Nanobody design against deazaflavin-dependent nitroreductase

Target, deazaflavin-dependent nitroreductase: MSDFNKDIIEEFRTNNGTVSAMGFGRALVLVHSVGAKSGEPRINPLVALRDEDGWLIPASAGGSPKNPAWYYNLVAQPAIEIEYADDEGGISTAKVSARELTGAERDAAWKRFEERSEGFAKYQETAGDRVIPVFRLDPR

Starting nanobody, numbered sequentially rather than by an antibody scheme: QLQLVESGGGLVQAGGSLRLSCTASGSDLDQGWFRQGPGKEREFVAVIFRDNGRTYYVDSVKGRFTISRDNAKNTLYLQMNSLKSEDTAVYYCAAIDWWDVSAVYWGKGTRVTVSS

Predicted starting complex, target first:
């Protein structure tokens, strides 16, 4: 885990899910996964969009031509937990199943990411042949 | 391929000013500055978003530091005024994926030393 990841997780946990660094506010979700090769627990602070009772997360990796490591973790073990900033000013946890979106469902989610950030379309250009995956975190 | 090259560091007296530059090529990520002081972990300083130009600063530099970008030159700047000894650090240019905190890409850094 990078020094910056550690700082973000610490602020999230000690400030009721609010992270002022870089303007994250209450948009972060701490995704808990199992390393696909190592079997070790992993935590990734990701920005998520709320989608009814679930969440949408993009495997953007900054527009890299390769998927982030956590993508493979979620494919291998989709039954995970997340920590999120709840509507009551605190932190809640949820058991979720990470479902990779396809077709029209994926395209609709992608549009929502682009509406949230104009630079998001550029990520797809720099990713080249990699179609950036999108997961929905479905409550279970 | 992403390349980040910082310049402009040096020795400066407290109360003085410096301007750091970073040339970035290869990606259209949001850009920012981080720093690592002696015996400290690397900390966020400032970010500027490419899509709307919005900026965010750590509280300790607000009102003293200004982040900006010249898109025609693909160059990021950090104007540092009213420098304090606490600002002594290696300053890193960064390319940032706001959606995935682990996807931060760093330059080599440029040293700033603020003498009293």
């Amino acid at each position: 885990m990078s020094d910056f990841n550690k700082d973000i997780i610490e602020e999230f946990r000690t400030n009721n899910g609010t992270v002022s660094a870089m303007g994250f506010g209450r948009a972060l979700v701490l995704v808990h996964s199992v390393g696909a090769k190592s079997g070790e627990p992993r935590i990734n602070p990701l920005v998520a969009l709320r989608d009814e009772d679930g969440w949408l997360i993009p495997a953007s990796a900054g527009g890299s031509p390769k998927n982030p490591a956590w993508y493979y973790n979620l494919v291998a073990q989709p039954a995970i937990e997340i920590e999120y900033a709840d509507d009551e000013g605190g932190i809640s946890t949820a058991k979720v199943s990470a479902r990779e979106l396809t077709g029209a469902e994926r395209d609709a989610a992608w549009k929502r990411f682009e509406e949230r950030s104009e630079g998001f379309a550029k990520y797809q250009e720099t990713a080249g042949d990699r179609v950036i995956p999108v997961f929905r975190l479905d409550p279970r | 391929q992403l390349q980040l090259v910082e310049s402009g560091g040096g020795l400066v007296q407290a109360g003085g000013s410096l301007r750091l530059s970073c040339t970035a090529s290869g990606s259209d990520l949001d850009q920012g500055w981080f720093r690592q002081g002696p015996g400290k972990e690397r900390e966020f300083v400032a970010v500027i978003f490419r899509d709307n130009g919005r900026t965010y600063y750590v509280d300790s530099v607000k009102g003293r530091f200004t982040i900006s970008r010249d898109n025609a030159k693909n160059t990021l700047y950090l104007q540092m005024n009213s420098l304090k000894s606490e600002d002594t650090a290696v300053y890193y240019c960064a390319a940032i994926d706001w959606w995935d905190v682990s996807a931060v890409y760093w330059g080599k850094g440029t040293r700033v030393t603020v003498s009293s």

All structures and binding outcomes here were predicted by computer, not measured.

1. The replacements W98->Y and V101->P were made in the starting nanobody, the first template. W98 had touched target M22, F24 and V47 and hydrogen-bonded to the M22 backbone. V101 had touched target F4, I8, F24 and P45, pairing backbones with P45. The variant was predicted to associate more readily and became the template. Y98 kept target F24 and V47, and P101 kept F4, I8 and F24, but both hydrogen bonds disappeared. The contacts did not explain the gain, though proline may have stiffened the loop.

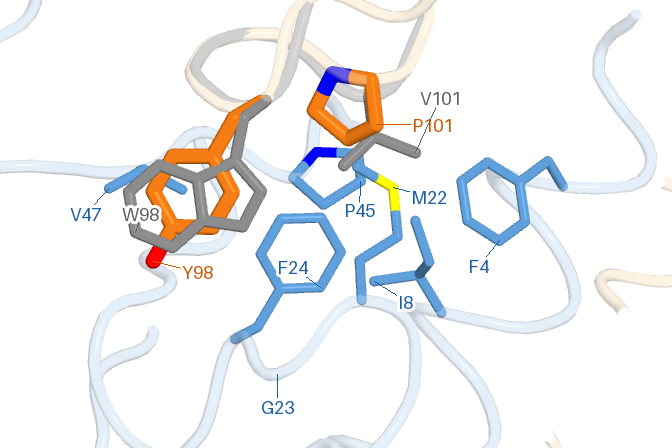
W98->Y and V101->P near target F4, I8, F24 and V47, with old side chains gray, new ones orange and target residues blue. Dashes in these pictures mark polar contacts in a single prediction; the text goes by what most predictions agree on, which may be fewer bonds.

2. P101->F and S102->R changed the proline lying against target F4, I8 and F24 and a serine that grazed target M1, N5 and N44. The predicted hold was far looser, and the template stayed. The variant could not be placed reliably on the target, so its contacts were unknown. Either large side chain may have crowded this part of the loop.

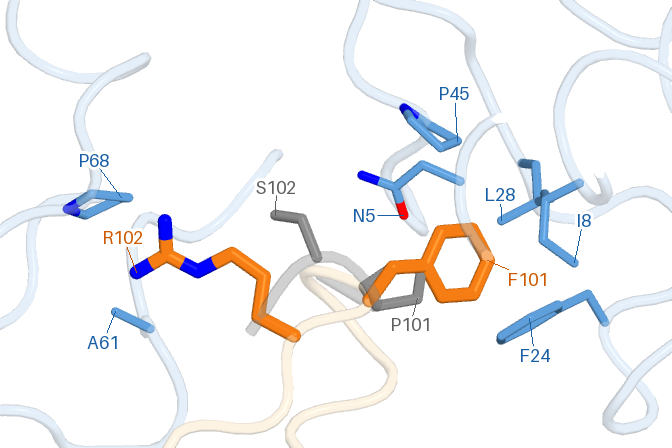
P101->F and S102->R with target N5, I8, F24 and P45.

3. Y56->L and S102->F replaced a tyrosine resting on target M22 and G23 and the same lightly engaged serine. For predicted binding, the pair was very harmful and was dropped. No dependable bound structure emerged. A second bulky residue at binder position 102 again suggested limited room, but the loss of Y56 could also have been responsible.

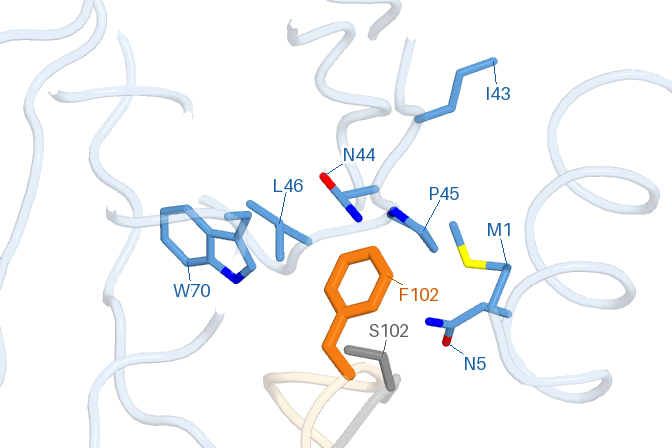
S102->F with target M1, N5, N44 and W70.

4. Y56->S and W99->V shortened two aromatic residues. Y56 had covered target M22 and G23, while W99 had sat among target V47, L49, P58, F113, R116 and F120, pairing backbones with V47. Binding was expected to be far weaker, so the template stood. S56 touched target M22 and hydrogen-bonded to the S20 and G23 backbones. V99 kept the backbone pairing but reached only target V47, P58 and F120, and binder Y98 traded target F24 and V47 for a hydrogen bond to Y123. Valine probably underfilled a largely hydrophobic pocket, although its effect was not isolated.

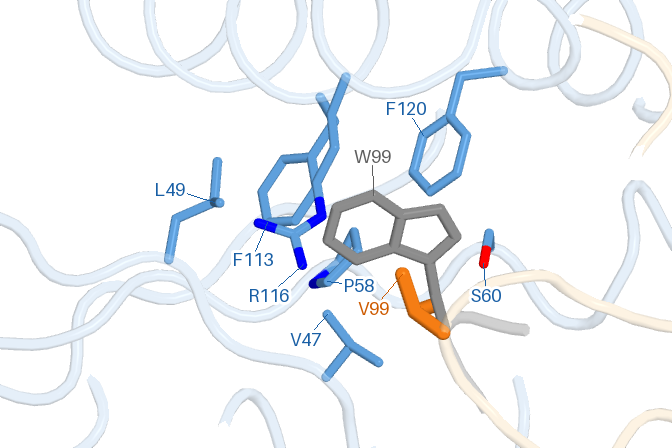
W99->V among target V47, L49, P58, F113, R116 and F120.

5. V47->I and P101->Y enlarged the binder valine touching target M22 and the proline touching target F4, I8 and F24. Computed affinity fell sharply, and neither replacement was kept. I47 still met target M22, Y101 added M22 and P45 to the proline's partners, and binder D100 settled against target W70. The extra contacts did not account for the loss; tyrosine may have been too large to fit without strain.

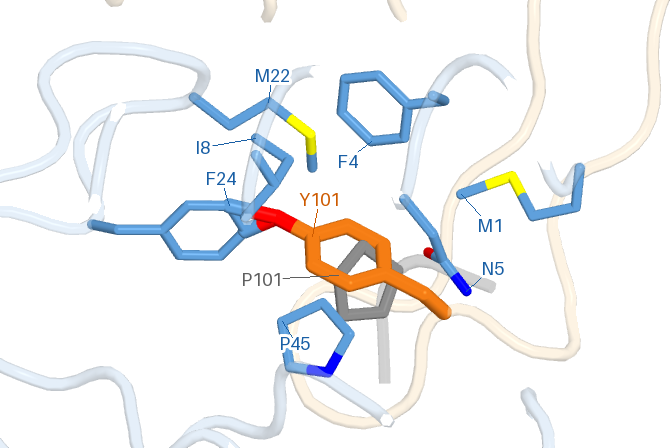
P101->Y beside target F4, I8, M22, F24 and P45.

6. F49->L and A103->T altered binder residues that touched target M22 and A61, respectively. The modelled binder became stickier toward the target, and this variant became the template. Both new residues kept those partners. Elsewhere, binder D30 reached target M22, I96 reached target F4, and S102 hydrogen-bonded to target N44, while binder E41 no longer lay near the like-charged target D7. A small shift in seating may have brought the gain, which could not be assigned to either replacement.

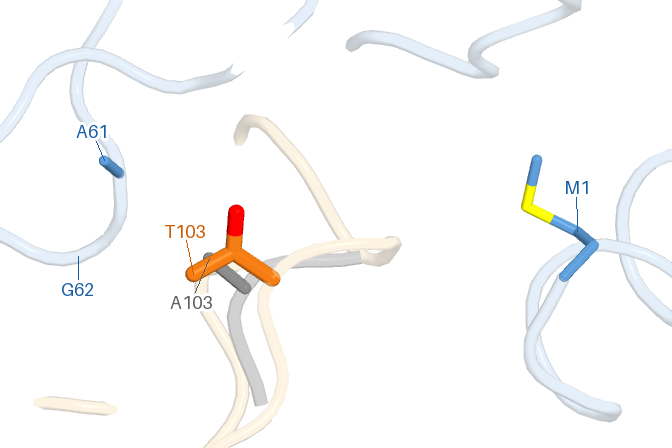
A103->T beside target M1, A61 and G62.

7. Y98->Q and W99->Y changed the tyrosine then touching target M22, F24 and V47 and the tryptophan in the pocket around target F113 and F120. The variant was predicted to associate about as readily as the template, which was retained. Q98 instead touched and hydrogen-bonded to target Y123. Y99 kept the pocket contacts except target L49, adding hydrogen bonds to S117 and the F113 backbone. Binder D51 also gained contacts with target S117 and E118. A smaller aromatic ring seemed acceptable, perhaps because polar bonds offset lost packing.

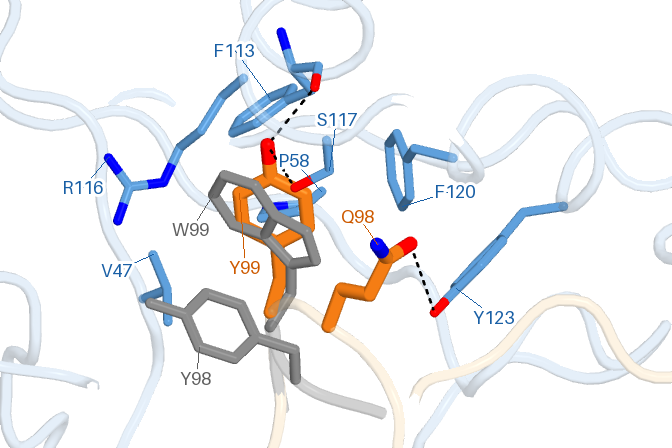
Y98->Q and W99->Y with target V47, F113, S117, F120 and Y123.

8. D28->N and N52->D changed an aspartate lying against target K122 and an asparagine with no lasting target contact. They left the predicted hold about as it was and were not adopted. N28 still touched K122, D52 found no steady partner, and binder W99 lost its contact with target S117. A negative charge beside K122 appeared dispensable.

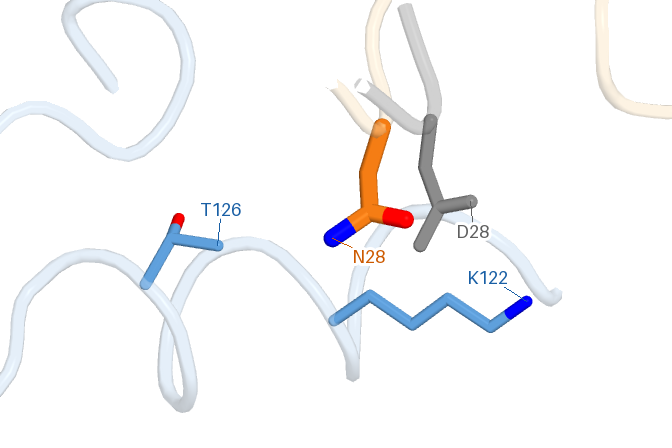
D28->N near target K122 and T126.

9. D51->Q and P101->M replaced an aspartate that brushed target S117 and the proline, then against target F4, I8, F24 and P45. The pair was harmful to predicted binding, and the template remained. Q51 hydrogen-bonded to the target R116 backbone, and M101 paired backbones with target P45 but lost F4. Binder I96 also lost F4, and Y98 lost target M22. The new hydrogen bonds apparently did not repay the disturbed hydrophobic packing.

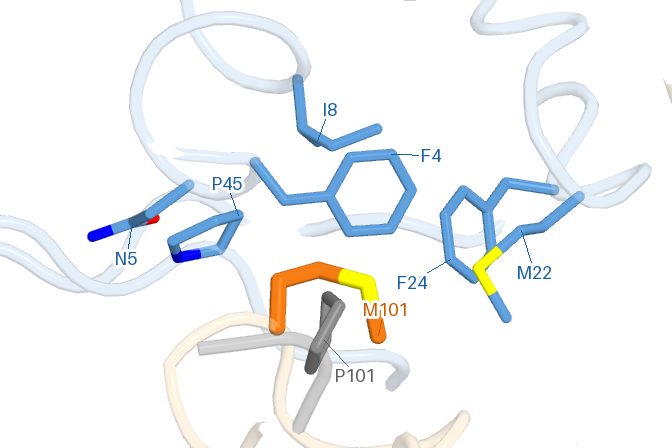
P101->M with target F4, I8, F24 and P45.

10. L29->I and Y56->I changed the leucine against target G62 and Y123 and the tyrosine over target M22 and G23. There was reason to expect weaker binding, so the variant was set aside. Both isoleucines kept those partners, but binder D30 lost target M22 and S102 lost its bond to target N44, while D51 gained contact with target S117. A flat ring may have covered M22 and G23 better than a branched chain, though I29 could have contributed.

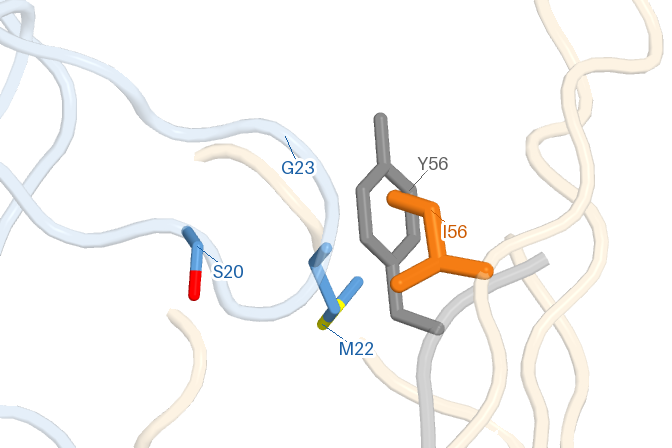
Y56->I near target S20, M22 and G23.

11. D97->F and W99->M altered two closely engaged residues. D97 had hydrogen-bonded to target S60, Y123 and the backbones of A61 and G62, and W99 had filled the pocket around target F113 and F120. Predicted affinity fell steeply, leaving the template unchanged. The bound arrangement was too uncertain to interpret. Phenylalanine's side chain could not make aspartate's hydrogen bonds, and methionine lacked a broad ring; either might have explained the drop.

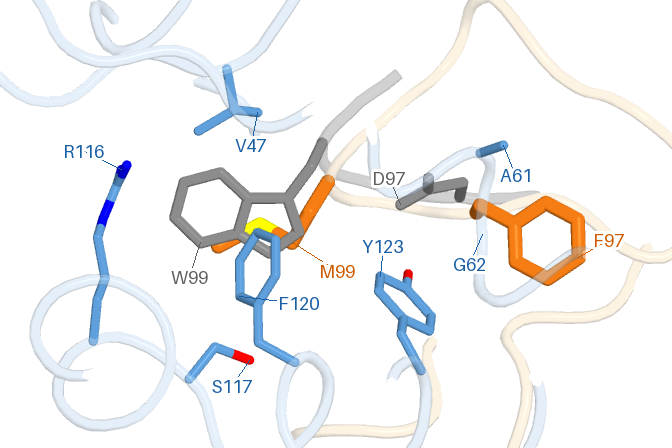
D97->F and W99->M with target V47, A61, G62, F120 and Y123.

12. S102->G and V104->I replaced a serine hydrogen-bonded to target N44 and a valine that scarcely reached target F4. They rendered the binder stickier in the prediction, and the variant became the template. The G102 backbone hydrogen-bonded to target N5 and I104 rested on F4, while binder I96 lost F4 and P101 lost target P45. Glycine may have eased the turn, and the larger isoleucine may have covered F4 better.

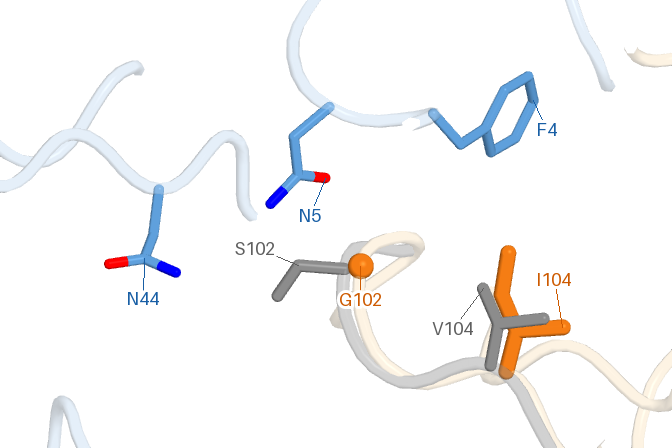
S102->G and V104->I beside target F4, N5 and N44.

13. D51->A and D100->S removed two carboxylates. D51 had hydrogen-bonded to target S117, and D100 had touched target L46 and hydrogen-bonded to W70. The variant was predicted to associate far less readily and was discarded. A51 had no steady partner, and S100 only skimmed target P45, L46 and W70. The lost hydrogen bonds were a likely cause, in unknown shares.

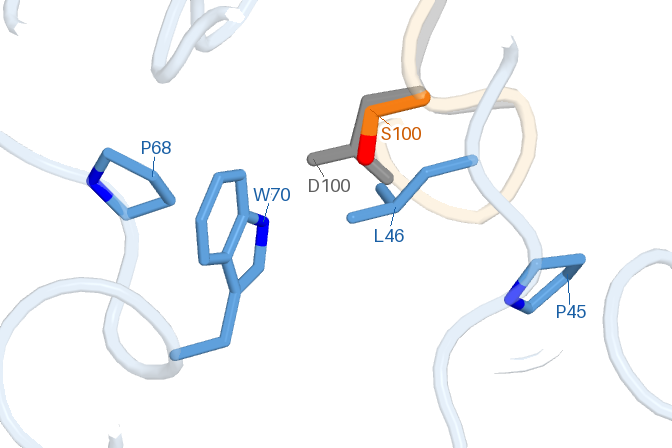
D100->S near target P45, L46 and W70.

14. D28->A and L29->H changed the aspartate beside target K122 and the leucine against target G62 and Y123. The computed hold was essentially unchanged, and the template was kept. A28 touched target G119, K122 and Y123, and H29 retained leucine's partners while hydrogen-bonding to the G62 backbone. Binder D51 came near the like-charged target E118, which may have cancelled any benefit.

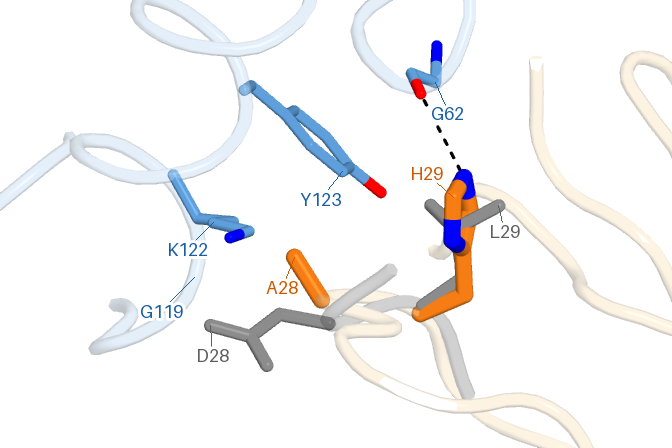
D28->A and L29->H with target G62, G119, K122 and Y123.

15. D51->H and Y56->L replaced the aspartate bonded to target S117 and the tyrosine covering target M22 and G23. The pair harmed predicted binding and was not carried forward. H51 made no lasting contact, and L56 kept M22 but lost G23. Either loss could have mattered, in line with earlier variants at both positions.

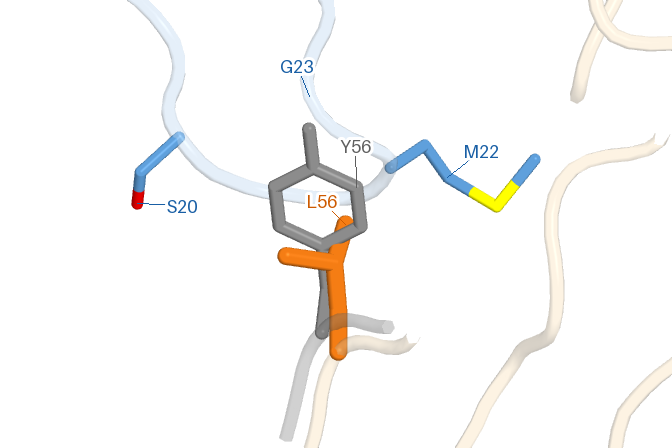
Y56->L beside target S20, M22 and G23.

The best design was variant 12, carrying F49->L, W98->Y, V101->P, S102->G, A103->T and V104->I. It was predicted to bind far better than the starting nanobody, and its interface was modelled with confidence.

Final sequence: QLQLVESGGGLVQAGGSLRLSCTASGSDLDQGWFRQGPGKEREFVAVILRDNGRTYYVDSVKGRFTISRDNAKNTLYLQMNSLKSEDTAVYYCAAIDYWDPGTIYWGKGTRVTVSS

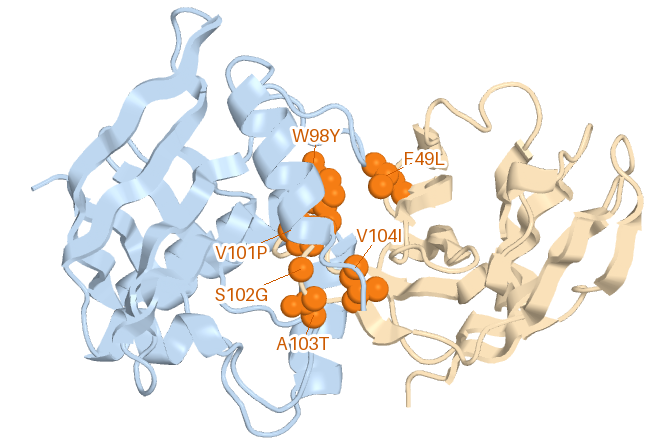
The final complex, with the target pale blue, the binder pale orange and side chains differing from the start as orange spheres.

The predictions favored an interface carried by binder residues 97 to 104, although replacements always came in pairs, so each position's preference remained an inference. They favored aspartate at 97 for hydrogen bonds to target S60, A61, G62 and Y123, an aromatic ring at 99 for the pocket around target F113 and F120, and aspartate at 100 for target W70. A compact proline at 101 suited target F4, I8 and F24, followed by glycine at 102, threonine at 103 against target A61, and isoleucine at 104 against F4. Outside that loop, they favored keeping Y56 over target M22 and G23, and D51 beside target S117. Binder positions 28, 49, 52 and 98 tolerated the alternatives tried, and 29 tolerated histidine. The changes to avoid were bulk at 101 or 102, nonaromatic residues at 56 or 99, and loss of the aspartates at 51, 97 or 100.